Scientist: The target is thymidine kinase from Planctomycetota, with this sequence: MTLSKPEQSRLVVIHGPMFAGKSTEIVRRVGEARTRGAHVLVVKPERDTRYAADAVVTHAGERIEAANARVAADILPLVAREVPQPALVVIDEIHFFASDAVAPIHALLARGISVVVAGCDIDHFGEIFAPFDALLPRADERVHKQGVCARCGAPSTHSERLVPATDRIIIGGAAEFIATCAACFRPSRR

The starting minibinder is: MTERERLAERFAEFLLRAYREFGDDQDRFMEAFLEAGRGLNDDEYVLYALFYLDVADLFRERRARR

The predicted pose of the binder on its target:
Amino acid sequence: MTLSKPEQSRLVVIHGPMFAGKSTEIVRRVGEARTRGAHVLVVKPERDTRYAADAVVTHAGERIEAANARVAADILPLVAREVPQPALVVIDEIHFFASDAVAPIHALLARGISVVVAGCDIDHFGEIFAPFDALLPRADERVHKQGVCARCGAPSTHSERLVPATDRIIIGGAAEFIATCAACFRPSRR
Amino acid sequence: MTERERLAERFAEFLLRAYREFGDDQDRFMEAFLEAGRGLNDDEYVLYALFYLDVADLFRERRARR
């Protein structure tokens, strides 16, 4: 048996490398939804405290409050606690949850809750991040955010790690990563 | 009977047992319910999650009446 989402709920996938303005897109969409009177829950991974412990913060310093999820399984309880139930759930840095986020997102959509996810779709080895392999084909809207390649100035698509690492999910900022286009990208070695 | 109906019966049985154990302690009830959903495959998880959110709505309505 395969469950389908109600026709009115939508999945939006915001994807692209670090430093590409994904958080700005989140803040814009959350603001628009709240202006229309929708109740919005914003979720981020607890592990990501680079900018703020309890907020999504843009490059320009704009902020919105966010609830922390340690693991994907925390998403449902966060939604259940909201009064009223959210019309929209926004999940930043979705790649931190990997494939474990896929089923909760589908459940929210099946409930009639719209979902916006954002994150890095390509890891520092140059391979697609889960959950993007499962989410992108099913998205009602795909938003590819691109910044500027640090080497040539073309639109960026990749996040290149400047120091050795073997894990796919690594917390870091401008000291450890640069954004590049595909041509300039130098993948990490395993 | 459909797979959805079979899962609903399973979770209804769990719900009755947990309600007797925890009563109106919503937080403990919802924790126990969430634990009972561990280990489900993706299709089962979606059905369980819809039921979980329905139960959450019930507790919201009960709180609003108090």

Colleague: All structures and outcomes here are computed predictions, with no experimental confirmation.

Scientist: Would L53→F, in the binder's third helix, hurt its grip on the target?

Colleague: Yes, it is predicted to weaken binding. L53 rests against the target's L76, V79 and R111 and makes a backbone hydrogen bond to R111. Phenylalanine adds the target's A80 and L108, but that bond disappears, and the binder's A56 and R60 lose contacts. In this design, the ring may crowd its neighbours. The starting sequence remains the template, the best design so far, on which each step builds.

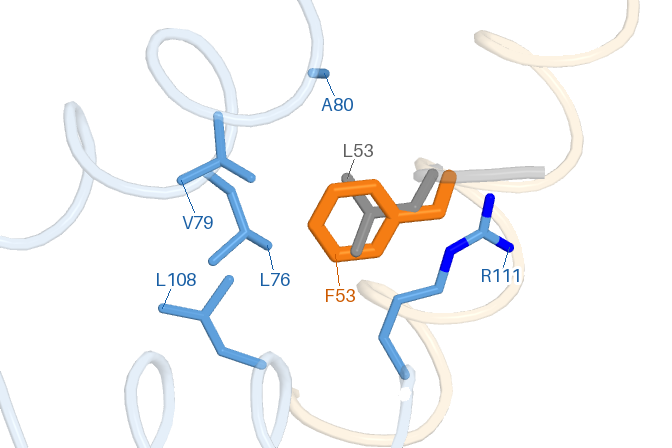
L53→F beside target L76, V79, A80, L108 and R111, with the old side chain gray, the new one orange and target residues blue. In every panel, a dashed line is a polar contact in that particular model; the text follows the consensus of the predictions, so the two can differ.

Scientist: Does L53→E compromise recognition of the target?

Colleague: Yes, predicted recognition suffers badly, and no reliable bound arrangement emerges. Although the target's R111 is nearby, glutamate brings a charge against its hydrophobic L76 and V79, where shedding water is probably too costly. Leucine stays.

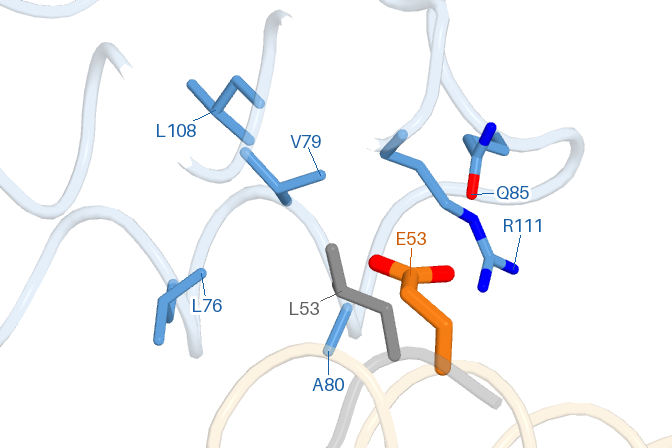
L53→E laid onto the template's pose, near target L76, V79, L108 and R111.

Scientist: Do E3→F and L53→Y together make a better binder?

Colleague: No, a far worse one in the prediction, with no dependable placement on the target. The binder's E3, in the first helix, has no stable target contact, while L53 sits in the interface. That makes tyrosine the likelier cause, but this step cannot separate them. Neither is kept.

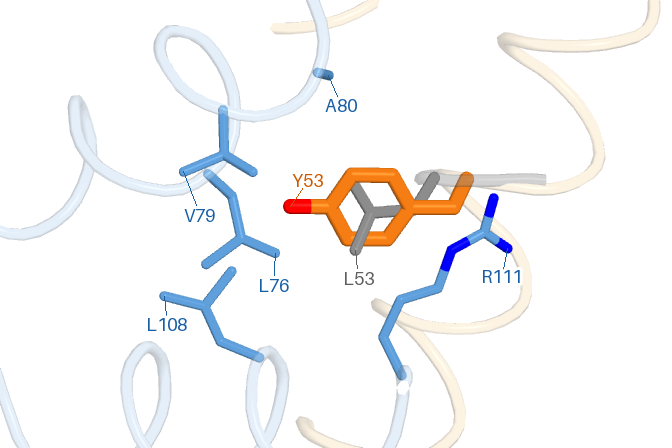
L53→Y with target L76, V79, A80, L108 and R111.

Scientist: Would L50→K with L53→I hurt the grip?

Colleague: Yes, binding is expected to weaken sharply, and the complex becomes uncertain. The binder's L50, also in the third helix, lies against the target's A110 and R111, so lysine puts one positive charge near another. Isoleucine branches close to the backbone and may fit differently from leucine. Either could be responsible, and both are dropped.

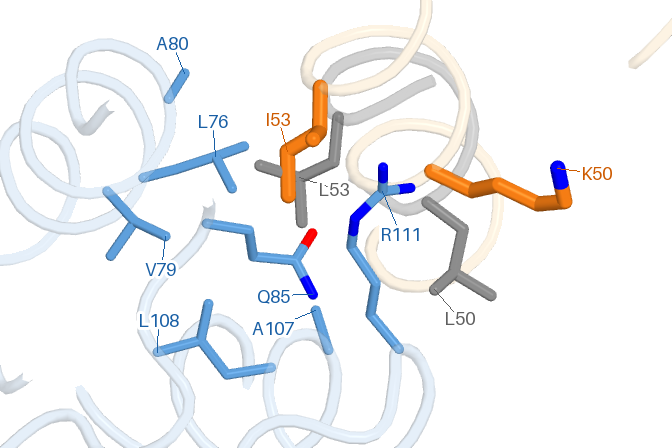
L53→I and L50→K near target L76, V79, A107, L108 and R111.

Scientist: Does A56→G compromise recognition?

Colleague: Yes, the modelled recognition is poorer. The binder's A56 touches the target's A80, and glycine has no side chain to do so. The binder's L53 also loses its hydrogen bond, and its R60 lets go of the target's V79 and Q85. The methyl group probably both fills a small gap and steadies the third helix, so alanine remains.

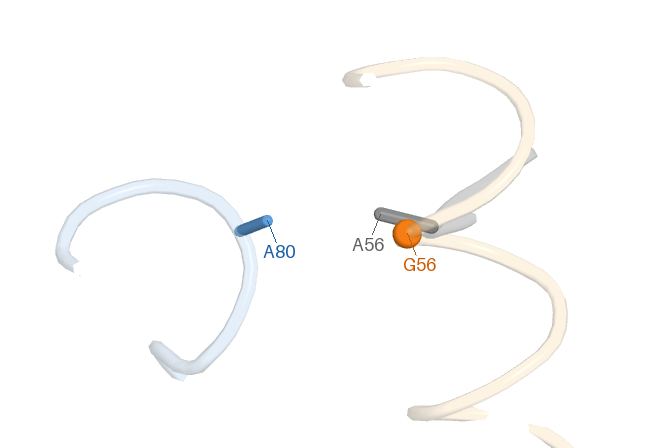
A56→G opposite target A80.

Scientist: Does L53→Y alone make a better binder?

Colleague: No, it is predicted to be much worse. Tyrosine reaches the same target residues as phenylalanine and adds a hydrogen bond to the backbone of the target's L76. However, the binder's A49 loses that L76, its A56 loses A80, and its R60 loses the bond to V79. A bulky ring with a polar tip seems hard to accommodate, which could be enough to explain the pairing with E3→F. The template stands.

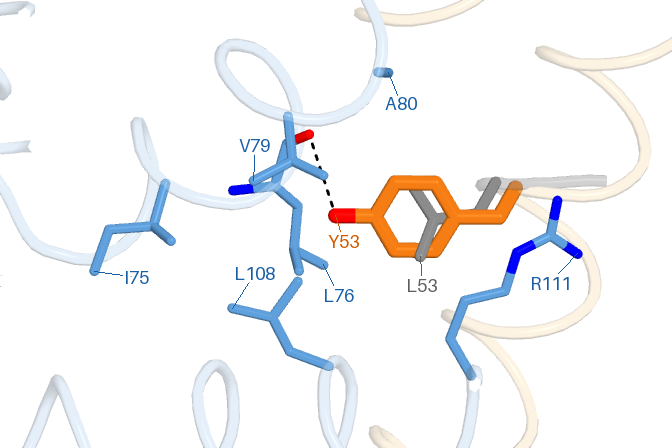
L53→Y among target I75, L76, V79, A80, L108 and R111.

Scientist: Would R4→Y with R60→Y hurt the grip?

Colleague: No, predicted binding holds about steady. Position 4, in the binder's first helix, makes no lasting contact either way. Its R60, late in the third helix, hydrogen bonds to the target backbone at V79, A80 and E82 and touches Q85, whereas tyrosine leans on A80 and R81. The binder's Y48 also takes over from Y45 against the target's L76, and L53 loses its hydrogen bond. New packing may offset the lost bonds, but without a gain the pair is not kept.

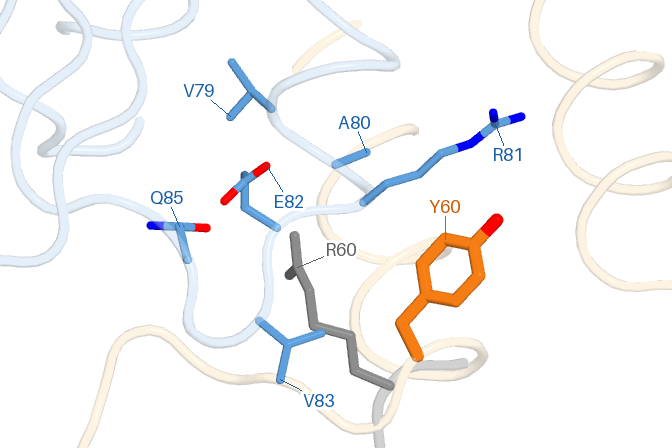
R60→Y beside target V79, A80, R81, E82, V83 and Q85.

Scientist: Does Y48→P compromise recognition?

Colleague: Yes, severely, according to the prediction, which finds no convincing complex. The binder's Y48 has no consistent target contact in the template, but it lies within the third helix. Proline cannot donate the backbone hydrogen bond a helix needs, so it probably distorts the main binding surface. It is discarded.

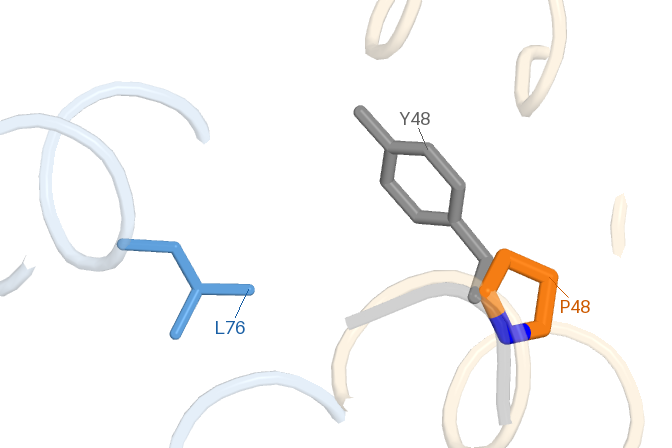
Y48→P near target L76.

Scientist: Do L34→P and L53→I make a better binder?

Colleague: No, the computed result is far worse, with no trustworthy binding position. The binder's L34 touches the target's P77 from the second helix, which proline may disrupt. Isoleucine again arrives with another replacement, so its own effect on the contacts at position 53 is unknown. The template is unchanged.

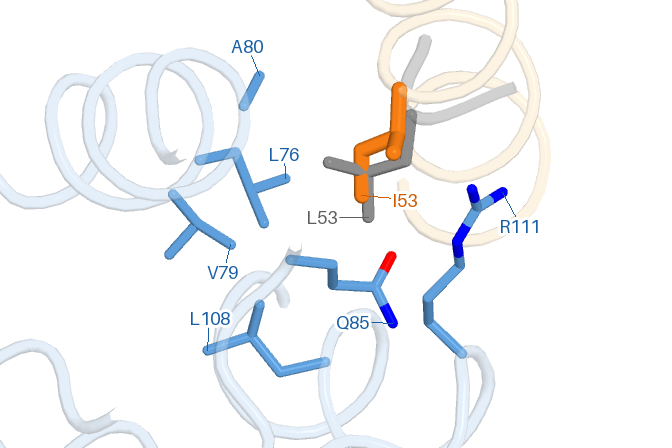
L53→I with target L76, V79, A80, Q85, L108 and R111.

Scientist: Would M30→I with A49→G hurt the grip?

Colleague: No, they are predicted to improve it. In the binder's second helix, M30 has no regular target contact, but isoleucine meets the target's P77 and R81. In the third, A49 sits against the target's L76, which glycine only grazes. The binder's D27 gains a salt bridge to R81, and its F33 reaches L76 and P77. Meanwhile, its L34 leaves P77, and its L53 loses L76 and the hydrogen bond to R111. The second helix appears to engage more fully, though neither replacement can be credited alone. Both enter the template.

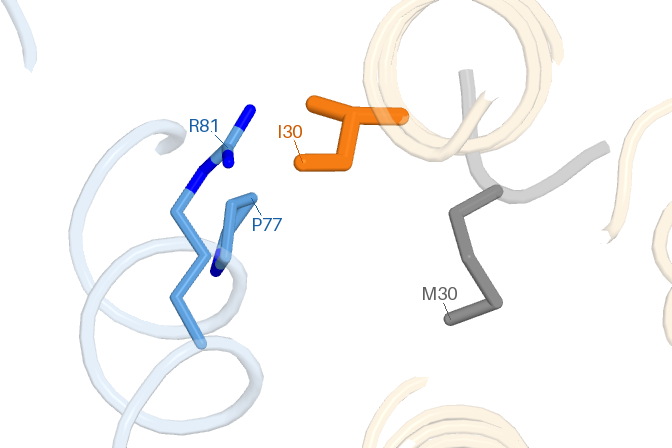
M30→I against target P77 and R81.

Scientist: Does D54→E compromise recognition?

Colleague: No, predicted recognition improves. Both acids form a salt bridge from the binder's third helix to the target's R111, and the only other change is that the binder's V46 loses the target's A107. The contacts do not explain the gain, though glutamate's longer reach and greater preference for helices may help. E54 is carried forward.

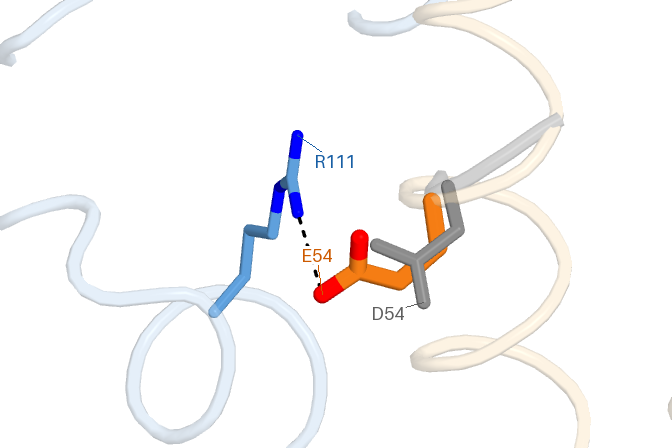
D54→E beside target R111.

Scientist: Does L50→K alone make a better binder?

Colleague: No, a much worse one is predicted. Leucine contacts the target's A110 and R111, while lysine keeps only A110. The binder's E54 still touches R111 but loses its salt bridge. The added positive charge may repel the arginine or compete for the glutamate, and it could also have contributed when paired with L53→I. L50 stays.

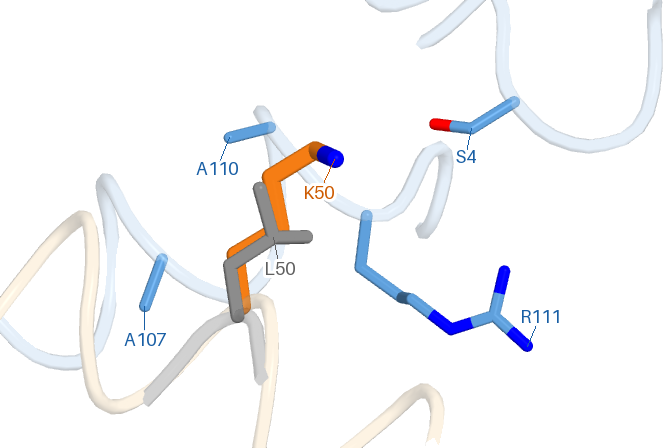
L50→K near target S4, A107, A110 and R111.

Scientist: Would Y52→F hurt the grip?

Colleague: No, binding is expected to strengthen. Either ring extends from the binder's third helix onto the target's L76, P77 and A80, and with phenylalanine the binder's L53 regains L76. Tyrosine's hydroxyl makes no hydrogen bond to the target, so removing it plausibly suits this nonpolar patch. F52 joins the template.

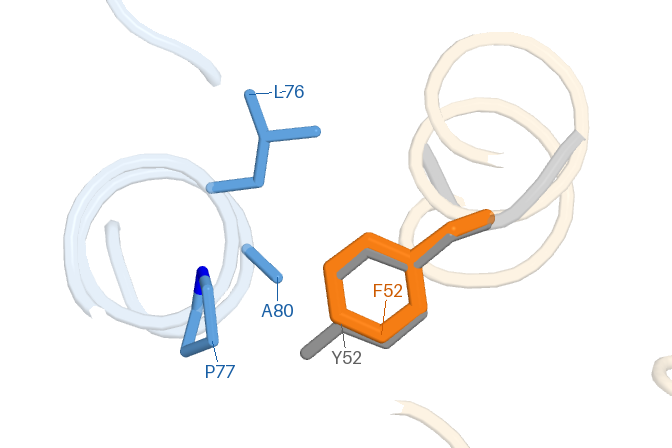
Y52→F against target L76, P77 and A80.

Scientist: On this template, does L53→F compromise recognition?

Colleague: No, modelled recognition is essentially unaffected. Leucine now touches the target's L76, V79, L108 and R111, and phenylalanine adds A80. The binder's Q26 and A56 lose their contacts with that alanine, while its V46 trades the target's A103 for A107. The same replacement was harmful earlier, so tolerance for the ring seems to depend on its surroundings. With nothing gained, leucine is retained.

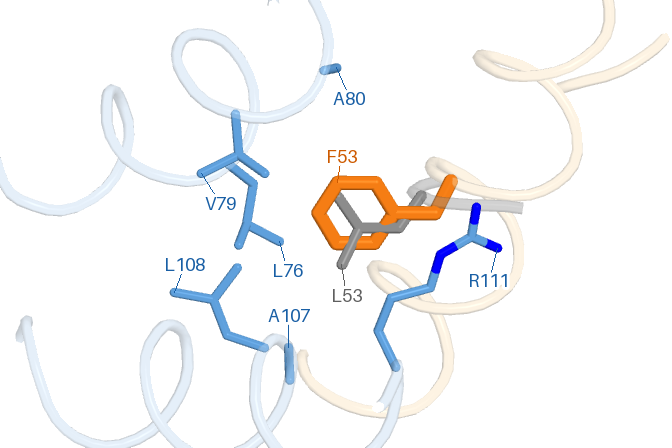
L53→F with target L76, V79, A80, A107, L108 and R111.

Scientist: And does L53→E make this template a better binder?

Colleague: No, the prediction is again far worse and gives no credible docking. Leucine's partners include the target's L76, V79 and L108, and the revised surroundings apparently do not make a charge acceptable among them. It is not adopted.

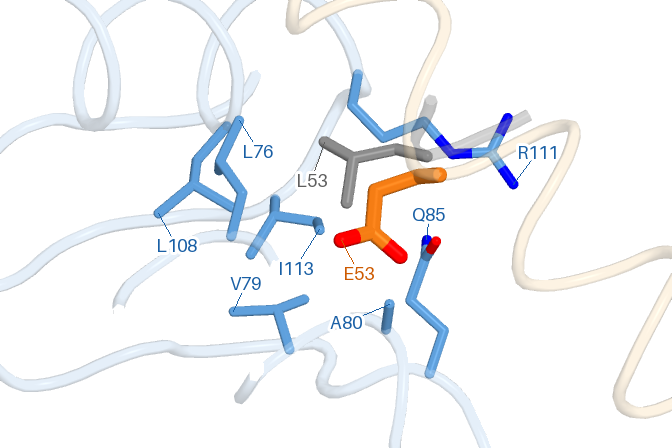
L53→E laid onto the template's pose, near target L76, V79, L108, R111 and I113.

Scientist: Would D57→K hurt the grip?

Colleague: Yes, predicted binding falls steeply, leaving no well-defined complex. The binder's D57, about a helical turn beyond E54, also forms a salt bridge with the target's R111. Lysine reverses the charge, presumably turning attraction into repulsion. Aspartate stays.

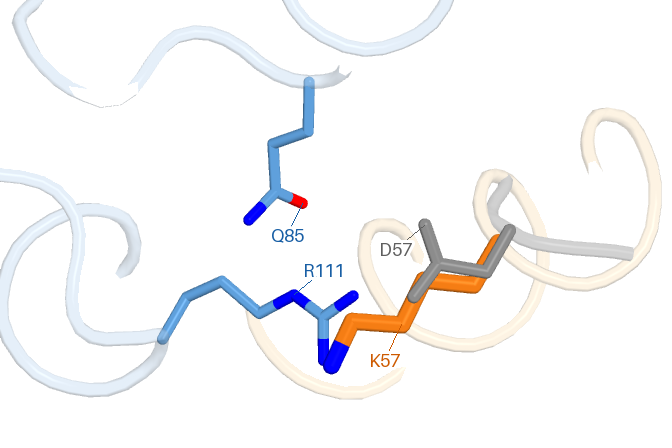
D57→K laid onto the template's pose, near target Q85 and R111.

Scientist: Which design comes out best overall?

Colleague: The one carrying M30→I, A49→G, Y52→F and D54→E. It is predicted to bind far better than the start, with a confidently modelled interface. Its sequence is: MTERERLAERFAEFLLRAYREFGDDQDRFIEAFLEAGRGLNDDEYVLYGLFFLEVADLFRERRARR

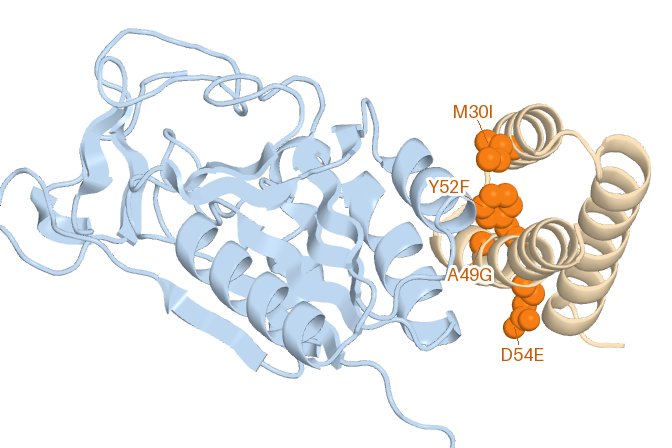
The whole final complex, with the target pale blue, the binder pale orange and side chains that differ from the start as orange spheres.

Scientist: What does this target want from a binder?

Colleague: The predictions favor nonpolar side chains across two target helices, with acids beside the arginines. On the binder's third helix, that means phenylalanine at 52 over the target's L76, P77 and A80, leucine at 53 against L76, V79 and L108, leucine at 50 by A110 and R111, and alanine at 56 against A80. The binder's E54 and D57 both pair with the target's R111.

The binder's second helix adds I30 and F33 around the target's P77 and D27 opposite R81, an arrangement that appears when I30 and G49 arrive together. At the edges, the binder's D42, Y45 and V46 gather around the target's A103, though none is varied here. Its R60 bonds to the target backbone around A80, but tyrosine is tolerated there alongside R4→Y.

The predictions argue against lysine at binder positions 50 and 57, glutamate or tyrosine at 53, glycine at 56, and proline within the binding helices. They also give no reason to enlarge position 53, where a ring touches more of the target but costs its neighbours their contacts.